# Reshaping a minibinder for a Tissierella DUF2268 protein

The target, a DUF2268 domain-containing protein from Tissierella: MLDYVDSVEKLIPIIKSLLTHEYSHACLHSDYPTPDGKSSFISKLQYICFDEGFAHFLSFHENVKKIDWLDNEKLQKKGDAYNILRQAVSSSIDEHSELLMKSNSGAYWDKFGAISGMFAIAGTFAQSDYSYDNVIKIYEDGYKNFLKEIFDK

The starting minibinder, 94 residues long: DDDDDDGDPREALRRFLEQADPRERRIILFIIANLLELLRPSPGRKAFIELMRNPEGFDDIIENGFEDALDEPDDDDDDEDEDEAESEFERILR

Here is the predicted structure of the unmutated complex.
């Protein structure tokens, strides 16, 4: 077995990321209850983008400031997620259940709702010179117009 | 090991725990369980804003949780405590 201290030290950043992700959910769900089963597809999709977007953004901790959110790889991943999200907004009723599931399931970069929300928040962060003020404003505005926030930027 | 490109911390932790020996698993699960108690309060807007402005606050909580677990090892391995932590951990992963 590896040296116990070395194993724990390698695990610490993983635990930080996981707990910050879950703490984000706990805070957000307290302020913005999850839409019920009667809510529209768009309301549910917006909520997923908002909730998971913040959880993913915050999971980077202080490293979020060290990431070039506008490099070519990031822009490609953003474009891929946004394209699928745009198609989902125009989808037929028969597709809604599968699209809601795929918006936050599968491989990390395939979670098109979570990833789209993350890039909208991270883009705002990067464009405001890595200041949290406008990210906090997105949070205070709530999820009800978050798809417009994603697509208008 | 660079075969995991997605950076998913849940998958990284699962893989680590699958390879950990029983003592490593117990300590890690104990730390997670103690840190999860910090999430049980009803946080909300103020806590969320504090998290965004001062993410280093989590660093201290996590590091103190590791130090407390390492400094006070229970000589009696209690499978009941491990089962509780494992159950809470599986809830977080799902």
């Amino acid at each position: 077995m590896l040296d116990y201290v070395d194993s724990v030290e390698k695990l610490i950043p993983i635990i930080k990321s996981l707990l910050t992700h879950e703490y984000s959910h706990a805070c957000l769900h307290s302020d913005y209850p999850t839409p019920d089963g009667k809510s529209s597809f768009i309301s549910k999709l917006q909520y997923i983008c908002f909730d998971e977007g913040f959880a993913h953004f915050l999971s980077f901790h202080e490293n979020v400031k060290k990431i070039d959110w506008l490099d070519n790889e990031k822009l490609q991943k953003k474009g891929d997620a946004y394209n699928i999200l745009r198609q989902a907004v125009s989808s037929s009723i028969d597709e809604h259940s599968e699209l809601l599931m795929k918006s936050n399931s599968g491989a990390y970069w395939d979670k098109f709702g979570a990833i789209s929300g993350m890039f909208a928040i991270a883009g705002t962060f990067a464009q405001s010179d890595y200041s949290y003020d406008n990210v906090i404003k997105i949070y205070e505005d709530g999820y009800k117009n978050f798809l417009k926030e994603i697509f208008d930027k | 090991d660079d075969d995991d490109d997605d950076g998913d911390p849940r998958e990284a932790l699962r893989r680590f725990l699958e390879q950990a020996d029983p003592r490593e698993r117990r300590i890690i699960l104990f730390i997670i369980a103690n840190l999860l108690e910090l999430l049980r309060p009803s946080p909300g807007r103020k806590a969320f804003i504090e998290l965004m402005r001062n993410p280093e606050g989590f660093d201290d909580i996590i590091e103190n949780g590791f130090e407390d677990a390492l400094d006070e090892p229970d000589d009696d391995d209690d499978d009941e405590d491990e089962d509780e932590a494992e159950s809470e951990f599986e809830r977080i992963l799902r």

The site is largely helical. Target Leu11, Ile15, Leu19 and Tyr23 form a nonpolar stripe, Phe54, Leu58, Ile136 and Tyr139 form a neighbouring patch, and charged residues lie around them. Every structure and binding outcome here is computed from a model of the interface, not measured. Mutations always refer to the binder.

## Phe16Glu + Gly44Leu

Binder Phe16 rests on target Ser7 and Leu11, while Gly44 grazes target Cys27, Ser30 and Asp31. What happens with an acid at the first position and bulk at the second?

Predicted affinity decreases, and no reliable pose emerges. Glutamate probably suits Leu11 poorly, though leucine could also crowd the loop.

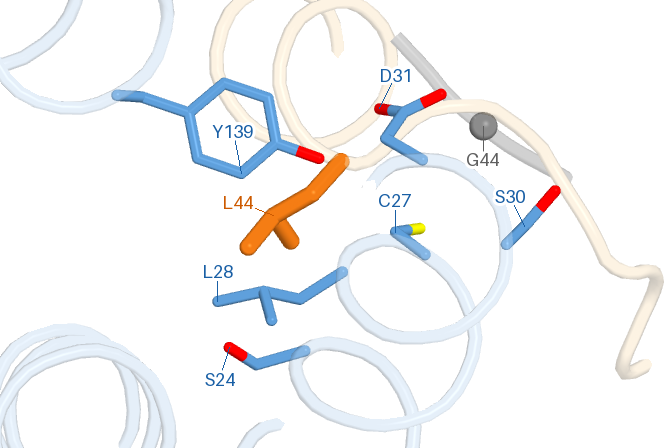
Gly44Leu overlaid on the earlier pose near target Cys27, Ser30 and Asp31, with the old residue gray, the new orange and target residues blue. Here and below, any dashes link polar atoms that lie close in one sampled model; only those that persist from model to model count as bonds in the text.

## Glu24Gln + Phe48Arg

Binder Glu24 touches target Tyr4 and hydrogen-bonds to Ser7. Phe48 sits among target Ser24, Cys27, Phe54, Leu58 and Tyr139. Can an amide and arginine do these jobs?

The calculation disfavors the pair and leaves the binding mode uncertain. Putting charge into a mostly nonpolar pocket is the likelier cost.

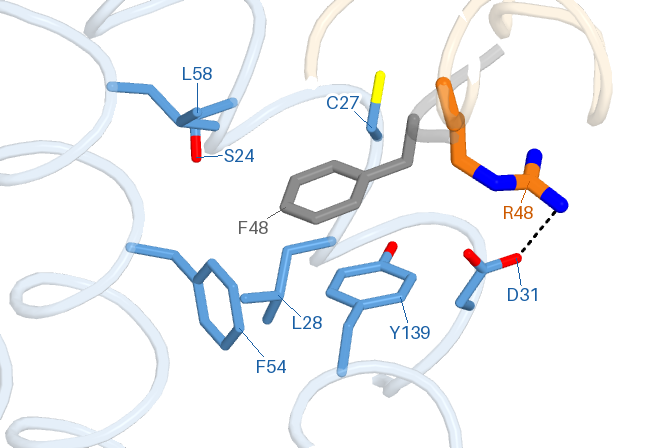
Phe48Arg among target Cys27, Phe54, Leu58 and Tyr139.

## Gln19Lys + Pro43Asn + Phe48Asp + Leu51Gln

Binder Gln19 has no lasting contact, Pro43 meets target Tyr23, Ala26 and Cys27, Phe48 fills its pocket, and Leu51 touches target Thr20 and Tyr23. How does a more polar face fare?

By the model it is less likely to bind, with no dependable pose. Lost hydrophobic packing is a plausible cause.

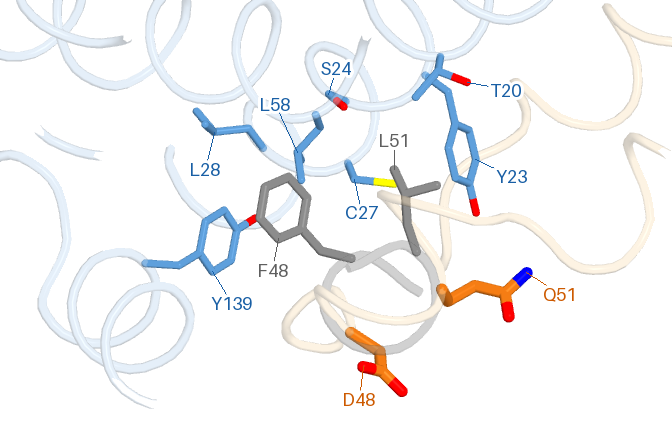
Phe48Asp + Leu51Gln near target Tyr23, Cys27 and Leu58.

## Arg45Phe + Met52Lys + Phe58Met + Phe66Leu

Binder Arg45 makes a backbone hydrogen bond with target Asp31. Met52 covers target Leu58 and Ile136, Phe58 meets Tyr23, and Phe66 meets Val8, Ile12 and Ile15. What follows from changing all four?

Predicted affinity falls, and the model cannot place the binder confidently. Lysine may be costly to bury, and two packing rings disappear too.

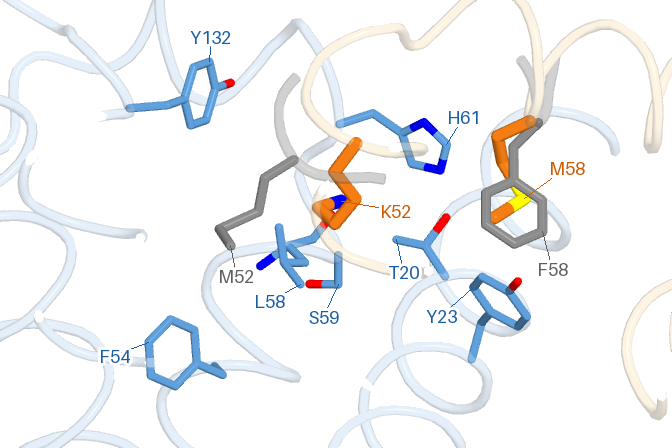
Met52Lys + Phe58Met overlaid on the earlier pose near target Tyr23, Phe54 and Leu58.

## Leu35Tyr + Gly44Asn + Glu63Asp + Ile92Thr

Binder Leu35 touches target Leu19, and Ile92 touches target Glu22. Gly44 skims the surface, and Glu63 has no steady partner. Do these substitutions fit?

This candidate is disfavored by the calculation and lacks a convincing pose. Tyrosine might crowd Leu19, but no mutation can be singled out.

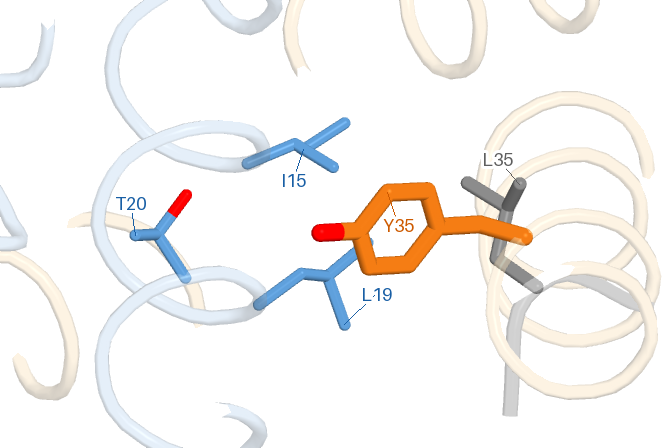
Leu35Tyr near target Ile15, Leu19 and Thr20.

## Met52Leu + Glu67Arg

Binder Met52 lies against target Leu58 and Ile136, while Glu67 holds no regular contact. What do a branched side chain and a charge reversal bring?

Predicted affinity increases, and both mutations carry forward. Leu52 adds target Phe54 to its contacts, while Arg67 forms a salt bridge with target Glu9 and leans on Ile12. Either could explain the gain, which comes although binder Glu24 loses its hydrogen bond.

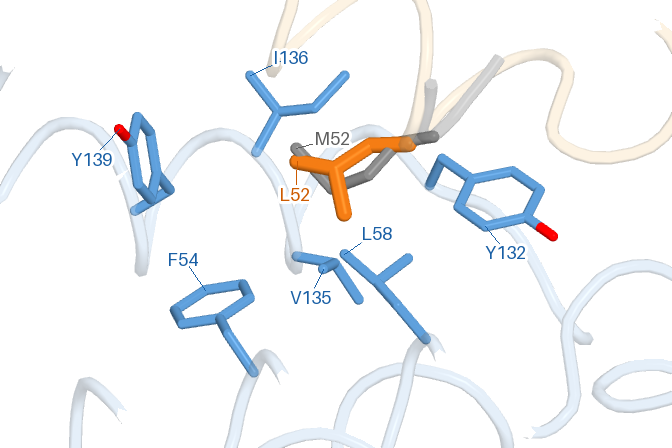
Met52Leu beside target Phe54, Leu58 and Ile136.

## Phe48Arg + Glu56Ala

Binder Phe48 still occupies the pocket by target Phe54 and Tyr139, and Glu56 brushes target Glu62. How does arginine fare with this partner?

The model rates binding less likely than for the best design so far and finds no trustworthy pose. Losing the ring is again the main suspect.

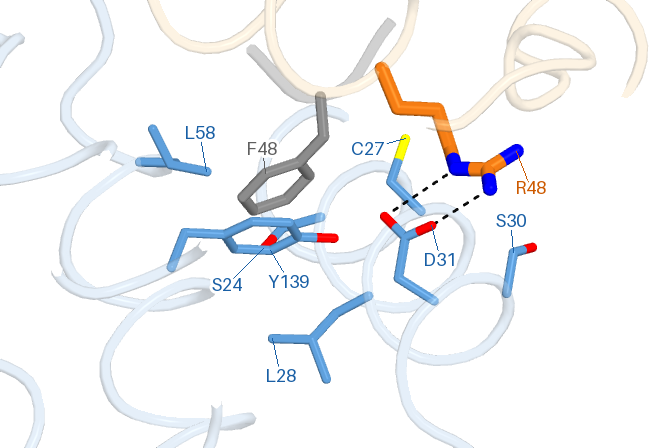
Phe48Arg near target Cys27, Leu58 and Tyr139.

## Asp6Gly + Arg10Lys + Arg23Glu + Asp59Ala

Binder Asp6 and Arg23 lack steady contacts, and Arg10 pairs with target Glu22. Asp59 touches target Lys16 and hydrogen-bonds to His61 and the backbone of Glu62, close to Glu62's negative charge. What does rearranging these charges do?

The calculation strongly favors it, and all four mutations stay. Gly6 makes a backbone hydrogen bond with target Tyr108, Lys10 keeps the salt bridge and adds target Leu18, and Glu23 remains unengaged. Ala59 still touches Lys16 and His61. Relieved repulsion may outweigh its lost hydrogen bonds, though its share of the gain is unknown.

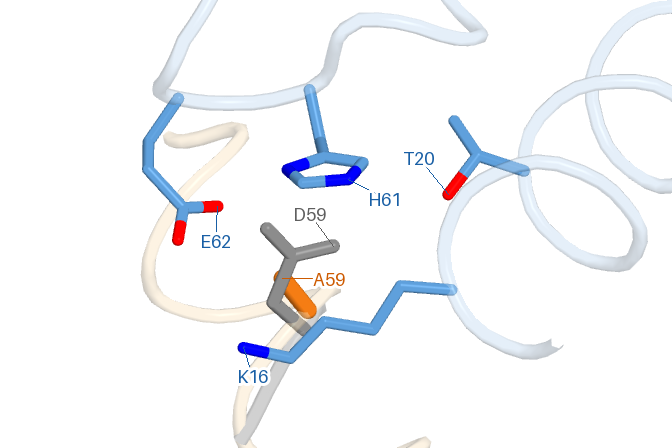
Asp59Ala beside target Lys16, His61 and Glu62.

## Ile28Met + Gly44Glu + Leu52Asp + Phe58Asn

Binder Ile28 meets target Leu11, and Gly44 grazes Ser30 and Asp31. Leu52 covers target Leu58, Val135 and Ile136, while Phe58 meets Thr20 and Tyr23. Are the replacements tolerated?

Predicted affinity drops sharply, with no reliable pose. Polar groups probably cannot replace the packing at 52 and 58, and Glu44 may repel target Asp31.

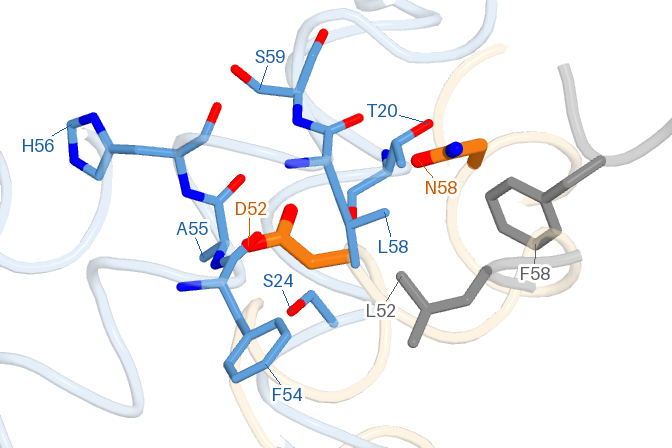
Leu52Asp + Phe58Asn overlaid on the earlier pose near target Thr20, Phe54 and Leu58.

## Gln19Met + Arg40Lys + Leu51Met + Glu56Arg

Binder Gln19 is unengaged, Arg40 brushes target Tyr23, and Leu51 touches Tyr23 and Leu58. Glu56 lies against target Glu62 and pairs with Lys65. What comes of this set?

It is disfavored by the calculation. Met19 and Lys40 add nothing, Met51 gains target Ser24, and Arg56 switches the salt bridge to Glu62. Binder Ala59 loses target Lys16, but the contacts do not clearly explain the decline.

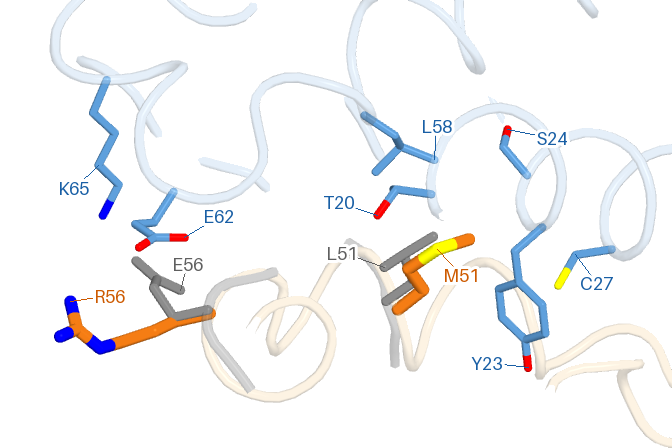
Leu51Met + Glu56Arg near target Tyr23, Leu58, Glu62 and Lys65.

## Asp3Tyr + Ala20Val + Asp21Ser + Glu24Ser

None of these binder residues currently holds a steady target contact. Can changing them matter?

By the model, binding becomes more likely, so all four are retained. Tyr3 reaches target Phe60, and Ser24 and binder Leu70 settle against target Tyr4. Val20 and Ser21 stay unengaged. Added packing may help, as may shedding three acids near an acidic target.

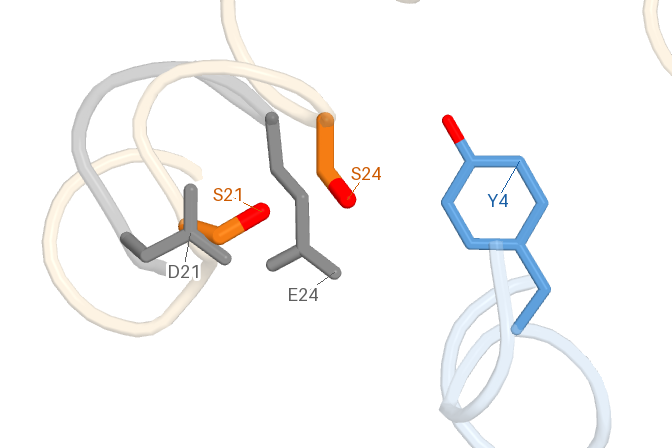
Asp21Ser + Glu24Ser near target Tyr4.

## Leu36Glu + Gly44Lys + Leu51Glu + Leu52Val

Binder Leu36 touches target Leu19 and Glu22, and Gly44 skims the surface around Cys27. Leu51 meets target Tyr23 and Leu58, while Leu52 covers Phe54, Leu58, Ile136 and Tyr139. What do three charges and a shorter side chain do?

Predicted affinity decreases steeply, and the pose becomes uncertain. The glutamates probably suit these nonpolar surfaces badly, and valine may underfill the space.

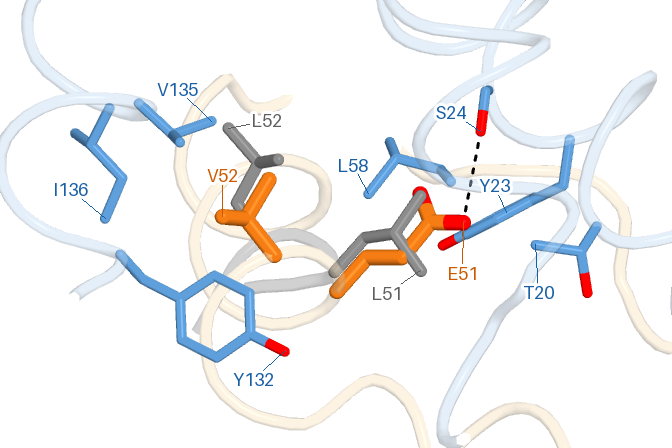
Leu51Glu + Leu52Val near target Tyr23, Leu58 and Ile136.

## Asp4Ala + Asp8Leu + Leu39Glu + Glu56Asp

Binder Asp4 is free, Asp8 pairs with target Lys111, Leu39 rests on Tyr23, and Glu56 bridges to Lys65 beside Glu62. How does this redistribution of acids fare?

The calculation heavily disfavors it and settles on no dependable pose. Losing a salt bridge and putting charge against Tyr23 could both contribute.

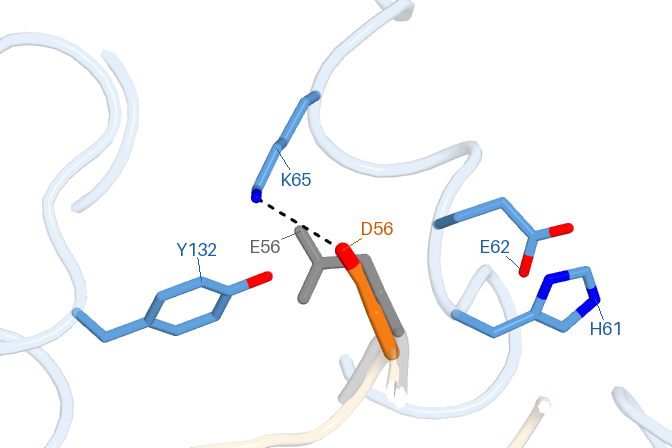
Glu56Asp near target Glu62 and Lys65.

## Ala47Asn + Glu56Ala

Binder Ala47 only brushes target Tyr23 and Cys27, while Glu56 still touches Glu62 and pairs with Lys65. What if one grows and the other shrinks?

Predicted affinity rises, and both mutations are kept. Asn47 packs against Cys27, and Ala56 keeps the Glu62 contact without the salt bridge. Extra packing or one less acid beside Glu62 may account for the gain.

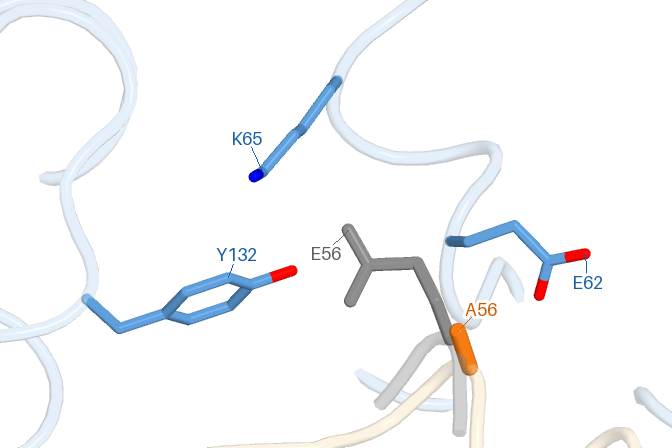
Glu56Ala near target Glu62 and Lys65.

## Pro43Val + Phe48Arg

Binder Pro43 now has no lasting contact, while Phe48 touches target Ser24, Cys27, Leu28, Phe54, Leu58 and Tyr139. Can arginine serve in this setting?

The candidate is less likely to bind, by the model. Val43 grazes target Ser30. Arg48 keeps Cys27 and forms a salt bridge with target Asp31, but abandons the rest of the pocket. The bridge apparently cannot repay that packing, consistent with the other charged replacements here.

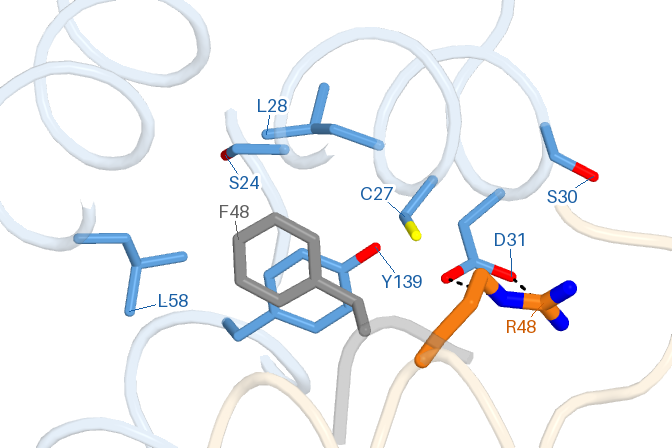
Phe48Arg near target Cys27, Asp31 and Tyr139.

## Leu35Phe + Arg40Tyr + Phe58Met + Ile92Trp

Binder Leu35 meets target Leu19, Arg40 brushes Tyr23, Phe58 covers Thr20 and Tyr23, and Ile92 touches Glu22. What results from adding three aromatics and removing one?

Predicted affinity falls substantially. Phe35 keeps Leu19, Tyr40 hydrogen-bonds to target Glu22 and touches Ala26, and Trp92 adds Leu18. However, Met58 loses Thr20, binder Leu39 loses Leu19, and Pro41 loses Ala26. The new bulk may displace neighbours, though the contacts leave the size of the drop unexplained.

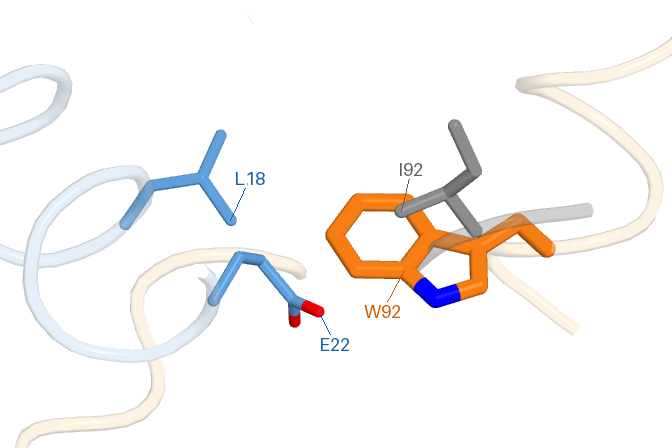
Ile92Trp beside target Leu18 and Glu22.

## What this target wants

The best design overall is the Ala47Asn + Glu56Ala candidate, with a confidently modelled interface and much higher predicted affinity than the start.

Its sequence: DDYDDGGDPKEALRRFLEQVSPESRRIILFIIANLLELLRPSPGRKNFIELLRNPAGFADIIENGFRDALDEPDDDDDDEDEDEAESEFERILR

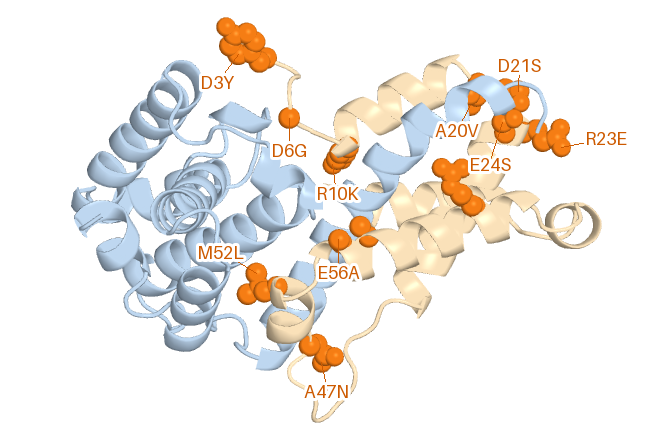
The final complex, with the target pale blue, the binder pale orange and side chains that differ from the start as orange spheres.

The predictions favor a broad hydrophobic face, although mutations always come in groups, so individual preferences are inferred. Keep binder Phe48 and Leu52 in the patch around target Phe54 and Leu58, with Leu51 and Phe58 against target Tyr23. Cover the stripe from target Leu11 to Leu19 with nonpolar side chains such as binder Phe16, Ile28, Leu35, Leu36, Leu39, Ile62 and Phe66.

At the rim, the predictions favor binder Arg67 opposite target Glu9, alanines at binder positions 56 and 59 near target Glu62, and serines at 21 and 24 near target Asp3 and Tyr4. They argue against charge in the hydrophobic core, even when it earns a salt bridge, and against adding several bulky rings at once. Binder Gly44 is best left alone, since every candidate replacing it is disfavored, albeit alongside other changes.